The target was an Mth938-like domain-containing protein from Alphaproteobacteria, with the sequence: MELSNTDFGSQPPIDAYGEMGFRIDKKRVEGSMYLLPDVGMFPWGVTAIDQVTPDHFVEIAAAIESFDLLLIGTGASLQFPSKEVREHLINIPLHFEVMDTGAACRTYNVLLGEQRRVAAALIAVE

The starting binder was an antibody Fv, with these heavy and light variable domains: VH: QVQLVQSGAEVKKPGASVKVSCKAFGYNFTDDQMHWVRQAPGQGLEWVGWITPRNGLTRYAQKFQGRVTMTRDTSISTAYMELSRLRSDDTAVYYCARSPRYDNNPKISWGQGTMVTVSS VL: DIQMTQSPSSVSASVGDRVTIACQASQYIDNYLNWYQQRPGKAPQLLIYAASNLASGVPSRFSGSGSGTDFTLTINSLQPEDFATYYCQQLMKGLLTFGGGTKLEIK

Predicted complex (target, then binder):
């Protein structure tokens, strides 16, 4: 019997974060990004949570059938998205958890290892 | 080596439908995303949409909503684009284009193109 | 809705010339921009990715620069095989949007 010992399947874990980027699938990625299960990784186009608007979730919401939870990594420290953004997400509805980026990366990997359908939207940090 | 091989040229009447195929070689078809892009004679490149072969999720350009359907058959590593209610201005070369999923600056690979001519 | 404005729409030049092609995005796209070369009757071929990185096998006479909204493709010392149409293409948010193209013709 042969078993897959890296059972992240088609979705690689986040190997590293910092220096304004991430390492995923053995590749360095610069800047803020979002990850959608079975879809891929994409630039998010923001550098701080206060730049995030409802429009920054259009593509994430389009993939809502692919995930059960969105992790929002807010940068070096916990900062809540604006009221406008939070109300937008609730009204879709889109289930989300807000945490600093480091916590989001670690939580993403734990949930991925548990075979959970998790998406992430992450502000890059130093 | 990535290679995308598309179906042959099609001639259609206005109001008909066309289904273009794109067979993938040299990579795991379900690991990547497939785009469709068209180019009318003498015109620029126009994005039609994408499909994610692993789960079938699609995203279409607003212009094509309601007329385009993208599907795939993972058993034969083939993506399809069907365009309905054809008009003469749908005459174009239709390309499939593969994009790696886990690279936010991906290198895109292109098929050879399929000419679709819509004339009465 | 990110629009890509490419200029000029055409340019006439001689072998050995230096040509510069501009591309402007309607919104901030960081460095998520590719450049393509398309010869008549052929699919587009990648020249530059991430605004400034040469694709494999592309001659060093090609270069890309810019970030944010303003980008430039430069071709130093034009060769006969460089006469083609050039497109910029953004991929912010995983959507592909193309510039209108620049046709480079022999003078």
């Amino acid at each position: 019997m042969e078993l897959s010992n890296t059972d992240f399947g088609s979705q690689p874990p986040i190997d590293a974060y910092g220096e304004m980027g991430f390492r995923i699938d053995k590749k360095r990625v610069e800047g803020s990004m979002y990850l959608l299960p079975d879809v891929g990784m994409f630039p998010w186009g923001v550098t701080a949570i206060d730049q995030v608007t409802p429009d920054h979730f259009v593509e994430i919401a389009a993939a809502i059938e692919s995930f059960d939870l969105l992790l929002i990594g807010t940068g070096a420290s916990l900062q809540f998205p604006s009221k406008e953004v939070r109300e937008h997400l609730i009204n879709i509805p889109l289930h989300f958890e807000v945490m600093d980026t480091g916590a989001a990366c670690r939580t993403y990997n734990v949930l991925l290892g548990e075979q959970r359908r998790v998406a992430a939207a992450l502000i890059a940090v130093e | 080596q990535v290679q995308l091989v598309q179906s042959g040229a099609e001639v259609k009447k206005p109001g008909a439908s066309v289904k273009v195929s794109c067979k993938a070689f040299g990579y795991n078809f379900t690991d990547d995303q497939m785009h469709w892009v068209r180019q009318a004679p003498g015109q620029g490149l126009e994005w039609v949409g994408w499909i994610t072969p692993r789960n079938g999720l699609t995203r279409y350009a607003q212009k094509f909503q309601g007329r385009v359907t993208m599907t795939r058959d993972t058993s034969i590593s083939t993506a399809y684009m069907e365009l309905s209610r054809l008009r003469s201005d749908d005459t174009a070369v239709y390309y499939c284009a593969r994009s790696p999923r886990y690279d936010n600056n991906p290198k895109i690979s292109w098929g050879q193109g399929t000419m679709v001519t819509v004339s009465s | 809705d990110i629009q890509m404005t490419q200029s000029p729409s055409s340019v006439s030049a001689s072998v050995g010339d230096r040509v510069t092609i501009a591309c402007q995005a309607s919104q901030y796209i960081d460095n998520y921009l590719n450049w393509y070369q398309q010869r008549p009757g052929k699919a587009p071929q990648l020249l530059i990715y991430a605004a400034s990185n040469l694709a494999s096998g592309v001659p060093s006479r090609f270069s890309g620069s810019g970030s944010g909204t303003d980008f430039t493709l430069t071709i130093n010392s034009l060769q006969p095989e460089d006469f083609a149409t050039y497109y910029c293409q953004q991929l912010m948010k995983g959507l592909l949007t193309f510039g209108g193209g620049t046709k480079l013709e022999i003078k």

Residues are numbered sequentially along each chain, not by an antibody scheme, and those of the binder are marked heavy or light. Nothing was measured experimentally; all structures and binding effects were predicted by computation.

The site centered on target residues Asp38 to Gly45, a largely nonpolar stretch containing a strand from Val39 to Pro43. In the starting model, heavy CDR-H2 rested on target Val39, heavy CDR-H3 lay along the strand, and the light chain covered target Pro43. Acidic groups bordered this surface: target Asp38 formed a salt bridge with heavy Arg54, and target Glu59, on a neighboring helix, formed one with heavy Arg59. Each candidate was compared with the parent sequence, meaning the best design up to that point.

One would expect the heavy Y102E candidate to bind the target far more weakly than the parent sequence. Heavy Tyr102, in CDR-H3, had lain against target Pro12, Leu35, Gly40 and Met41. With glutamate there, the complex could not be modelled reliably, so no new contacts could be assigned. A carboxylate is costly to remove from water, and these nonpolar neighbors probably offered little in return.

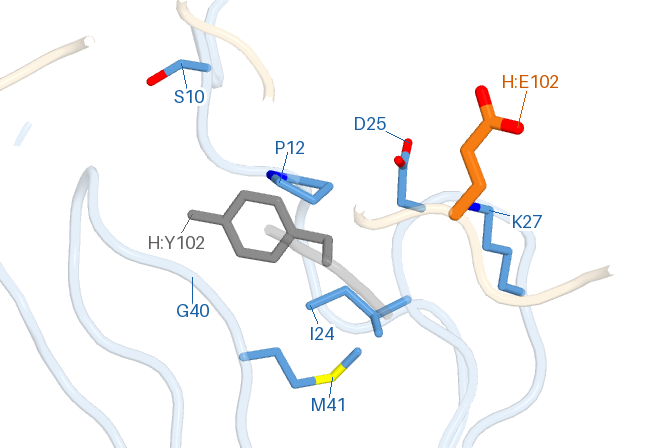
Heavy Y102E is overlaid on the parent pose near target Pro12, Gly40 and Met41, with the old side chain gray, the new one orange and target residues blue. In every panel, a dashed line is a polar contact in that particular model; the discussion ignores those that don't recur across predictions.

Heavy Y102N was predicted to destabilize the complex. Asparagine is uncharged, but it is short and polar, and this candidate also lacked a dependable binding pose. Charge alone therefore seemed not to explain the position's sensitivity. Loss of the broad tyrosine ring against target Pro12, Leu35 and Met41 was a plausible common cause.

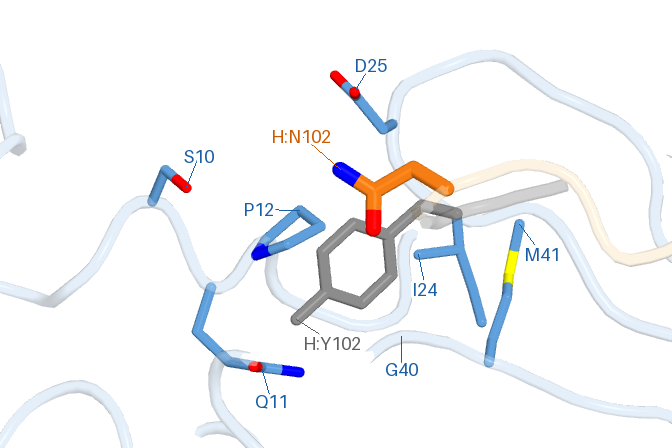
Heavy Y102N is shown with target Pro12, Ile24, Gly40 and Met41.

In the heavy R101T candidate, the computed association with the target was far weaker than in the parent sequence. Heavy Arg101 of CDR-H3 had stretched along target Asp38, Val39 and Gly40, hydrogen bonding to the backbone of Asp38 and pairing its own backbone with that of target Met41. No trustworthy arrangement emerged for threonine. Its short, branched side chain presumably could not span the same surface and may have disturbed the backbone pairing.

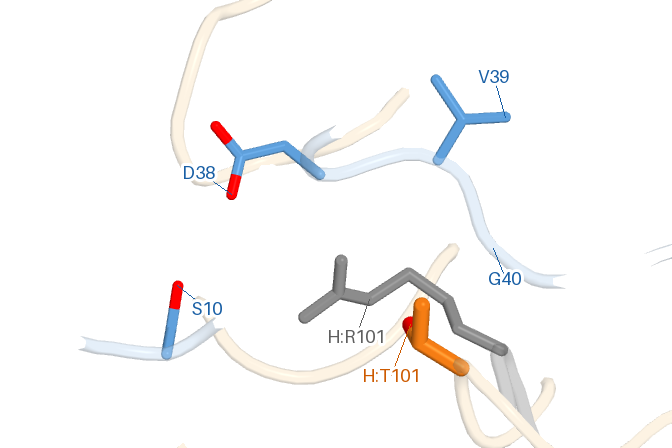
Heavy R101T is shown beside target Asp38, Val39 and Gly40.

The heavy Y102H candidate was expected to bind much more weakly than the parent sequence. Histidine kept an aromatic ring where tyrosine had met target Pro12, Leu35, Gly40 and Met41, yet the binder could not be placed with confidence. Taken together, the replacements suggested a need for a larger, less polar surface than any of them supplied. The contacts did not explain why histidine fared worse than asparagine.

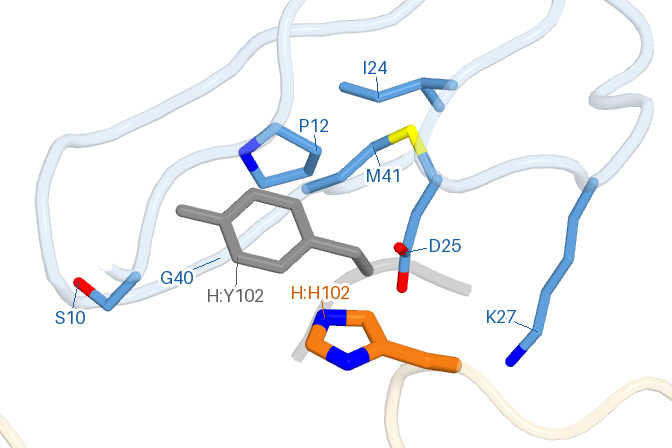
Heavy Y102H is overlaid on the parent pose among target Pro12, Lys27, Gly40 and Met41.

The predicted outcome of heavy Q33N was a more stable complex. Heavy Gln33, in CDR-H1, had only grazed target Val39 and Phe42, whereas asparagine formed a hydrogen bond to the backbone of Val39. The two side chains carry the same amide and differ by a methylene group, so the shorter one apparently held that amide at a better distance and angle. This candidate became the parent sequence.

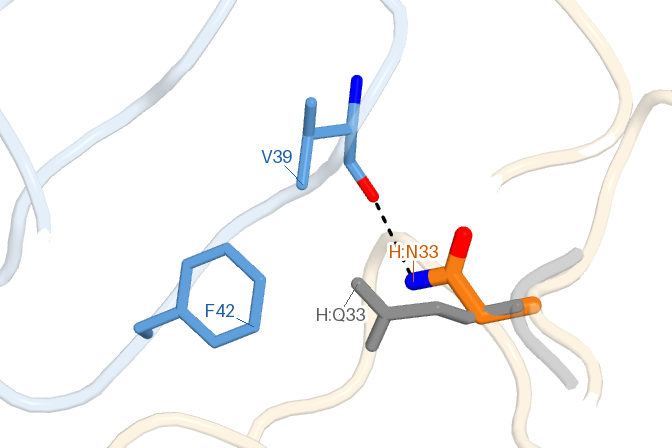
Heavy Q33N is shown with target Val39 and Phe42.

With light K93R, the modelled bond with the target was stronger than in the parent sequence. In that parent, light Lys93 of CDR-L3 merely leaned on target Glu59. Arginine formed salt bridges with target Asp55 and Glu59 and packed against target Tyr34, Trp44 and Glu59, while its backbone hydrogen bonded to Tyr34 and to the backbone of target Pro43. Since the charge was unchanged, the gain probably came from the longer reach and flat guanidinium group, which suit both carboxylates and aromatic neighbors. The substitution was carried forward with heavy Q33N.

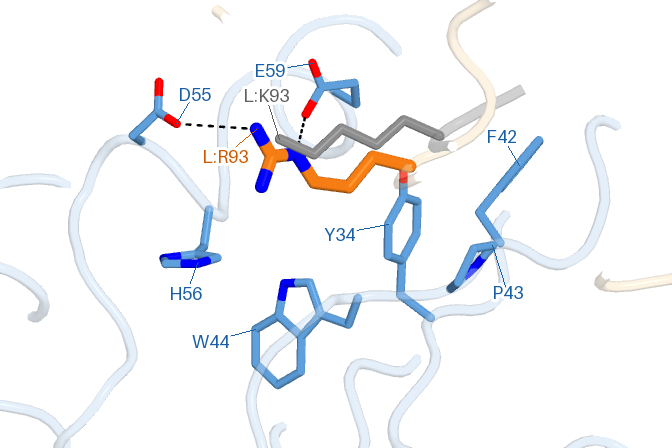
Light K93R is shown among target Tyr34, Pro43, Trp44, Asp55 and Glu59.

One would expect the light R93D candidate to hold the target far more weakly than its parent. The salt bridges and hydrogen bonds of light Arg93 disappeared, and aspartate scarcely reached target Tyr34 and Glu59. Its negative charge was probably also repelled by target Asp55 and Glu59. Elsewhere, heavy Asn55 gained a hydrogen bond to target Ser66 and heavy Arg59 met target Ala62, without making up the loss.

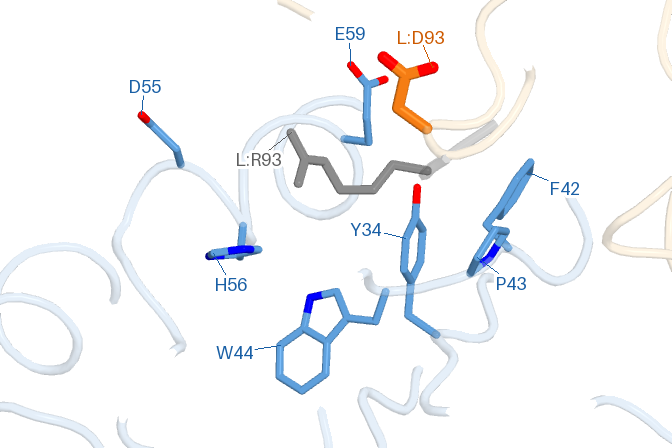
Light R93D is shown with target Tyr34, Trp44, Asp55 and Glu59.

Heavy N33S had the computed effect of destabilizing the complex. Serine lost the hydrogen bond that heavy Asn33 had made to the backbone of target Val39 and kept only a glancing contact with that residue. With glutamine apparently too long and serine too short, this position seemed to depend on exact placement of a polar group. Asparagine was retained.

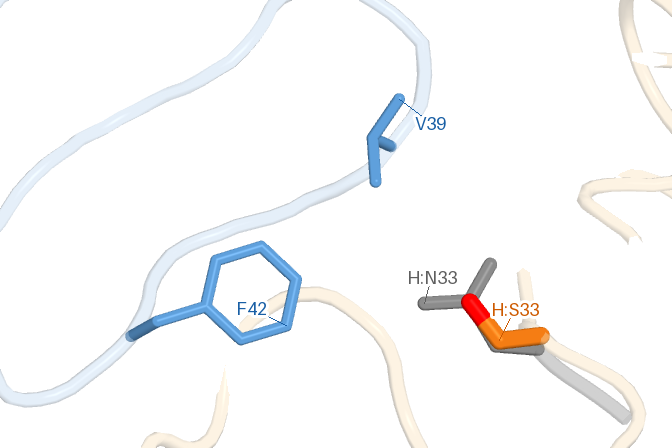
Heavy N33S is shown next to target Val39 and Phe42.

In the light Y28W candidate, predicted binding was about as strong as in the parent sequence. Light Tyr28, in CDR-L1, had brushed target Gly45, and the larger tryptophan settled against it. A glycine at the rim of a site offers little surface to bury, which may be why the closer contact brought no clear benefit. The substitution was not kept.

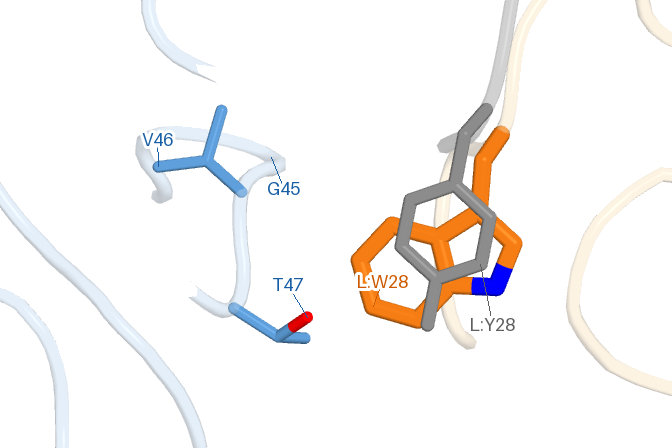
Light Y28W is shown with target Gly45, Val46 and Thr47.

The light R93N candidate was expected to bind more weakly than the parent sequence. Asparagine made only marginal contact with target Tyr34 and Glu59, giving up the salt bridges, hydrogen bonds and aromatic packing of arginine. New contacts of heavy Arg54 with target Ser10 and of heavy Arg59 with target Ala62 did not compensate. The penalty was smaller than for the similarly sized aspartate, consistent with an added cost for negative charge here.

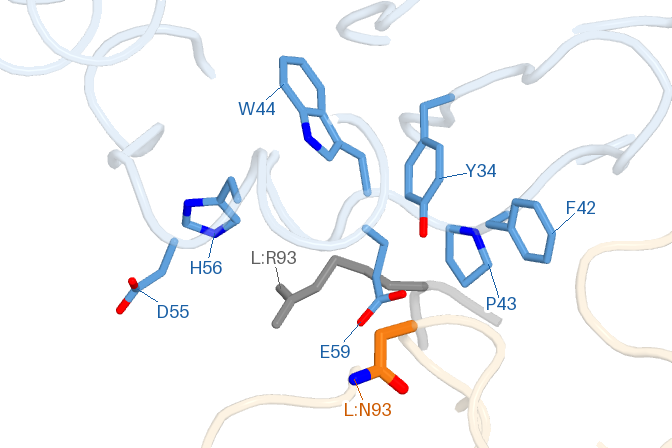
Light R93N is shown near target Tyr34, Trp44, Asp55 and Glu59.

The predicted outcome of heavy T52Y was a greatly destabilized complex. Heavy Thr52, in CDR-H2, had sat against target Val39 together with heavy Trp50. The tyrosine candidate yielded no reliable pose, leaving its contacts unknown. A likely reading was that the space beside target Val39 admitted a compact side chain but not another bulky ring.

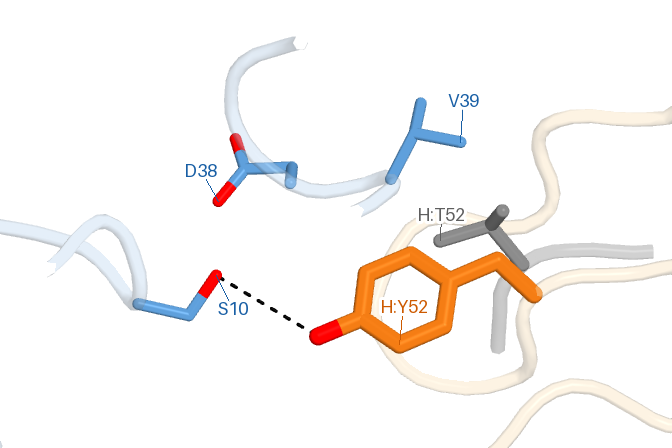
Heavy T52Y is shown with target Ser10, Asp38 and Val39.

In the light R93G candidate, the computed attachment to the target was weaker than in the parent sequence. Glycine preserved the hydrogen bond from its backbone to target Tyr34, but the salt bridges, the packing and the backbone pairing with target Pro43 were gone. Heavy Asn55 gained a hydrogen bond to target Ser66, and heavy Arg59 came against target Ala62. The result implied that much of the value of light Arg93 lay in its side chain.

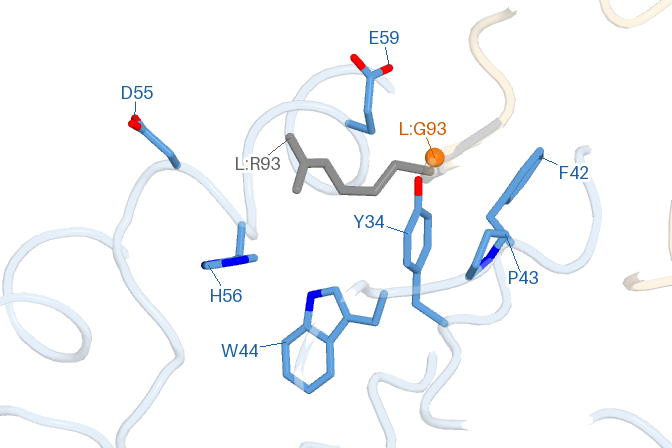
Light R93G is shown among target Tyr34, Pro43, Asp55 and Glu59.

One would expect heavy L57V to weaken binding relative to the parent sequence. Heavy Leu57, in CDR-H2, had rested on target Ala63. Valine touched both Ala63 and target Val39, and heavy Arg54 gained contact with target Ser10. These contacts did not account for the decline, a reminder that touching more residues need not mean a better fit. Leucine stayed.

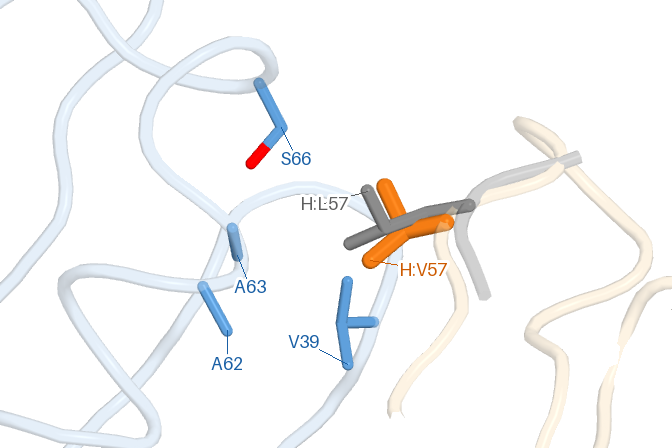
Heavy L57V is shown with target Val39, Ala62, Ala63 and Ser66.

Heavy D103L was predicted to stabilize the complex. Heavy Asp103, in CDR-H3, had only skimmed target Lys27 and Met41, whereas leucine nestled against target Val29, Met41 and Pro43. Covering this nonpolar patch with hydrocarbon in place of a carboxylate probably supplied the gain, although the surrounding interface also shifted. Heavy Leu57 reached target Val39, heavy Asn104 hydrogen bonded to the backbone of target Arg28, and light Tyr32 packed against target Glu30. Heavy Asn55 and Arg101 lost their packing with target Asp38, as did heavy Tyr102 with target Leu35. The substitution was kept.

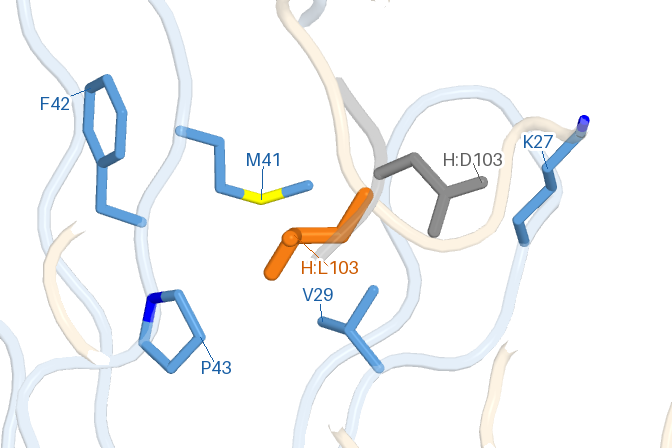
Heavy D103L is shown beside target Lys27, Val29, Met41 and Pro43.

The best design combined heavy Q33N, light K93R and heavy D103L. It was predicted to bind far better than the starting Fv, and its interface was modelled with confidence.

Its sequence was: VH: QVQLVQSGAEVKKPGASVKVSCKAFGYNFTDDNMHWVRQAPGQGLEWVGWITPRNGLTRYAQKFQGRVTMTRDTSISTAYMELSRLRSDDTAVYYCARSPRYLNNPKISWGQGTMVTVSS VL: DIQMTQSPSSVSASVGDRVTIACQASQYIDNYLNWYQQRPGKAPQLLIYAASNLASGVPSRFSGSGSGTDFTLTINSLQPEDFATYYCQQLMRGLLTFGGGTKLEIK

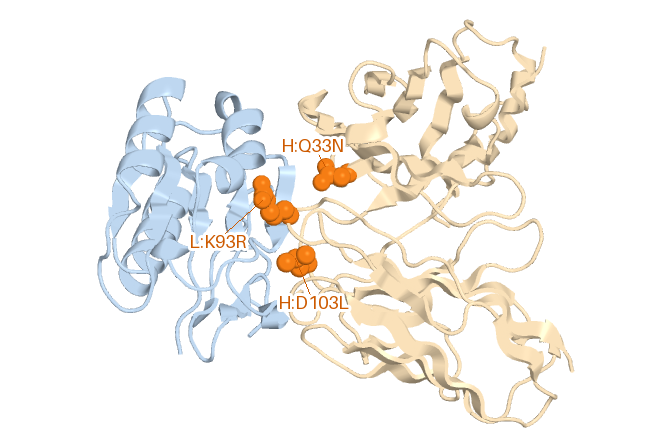
The whole final complex is shown with the target pale blue, the binder pale orange and the side chains from heavy Q33N, heavy D103L and light K93R as orange spheres.

Against this target, the predictions favored a binder that covered the nonpolar surface around target Val39 to Pro43 and hydrogen bonded to that strand's backbone. CDR-H3 did much of this work, with a long arginine at heavy 101 lying along the strand, a tyrosine at heavy 102 against target Met41, and a hydrophobic leucine at heavy 103 over target Val29, Met41 and Pro43. Around target Val39, size appeared decisive: the preferred residues were asparagine at heavy 33 for the backbone hydrogen bond, a compact threonine at heavy 52 and leucine at heavy 57. At the acidic helix, the models favored arginine at light 93, joining target Asp55 and Glu59 while lying against target Tyr34 and Trp44.

The predictions disfavored short side chains, and above all an acidic one, at light 93, smaller polar or charged residues at heavy 102, and aspartate at heavy 103. They also argued against threonine at heavy 101, a bulky ring at heavy 52, valine at heavy 57, and either lengthening or shortening the side chain at heavy 33. Extra aromatic surface at light 28, on the rim of the site, made no appreciable predicted difference.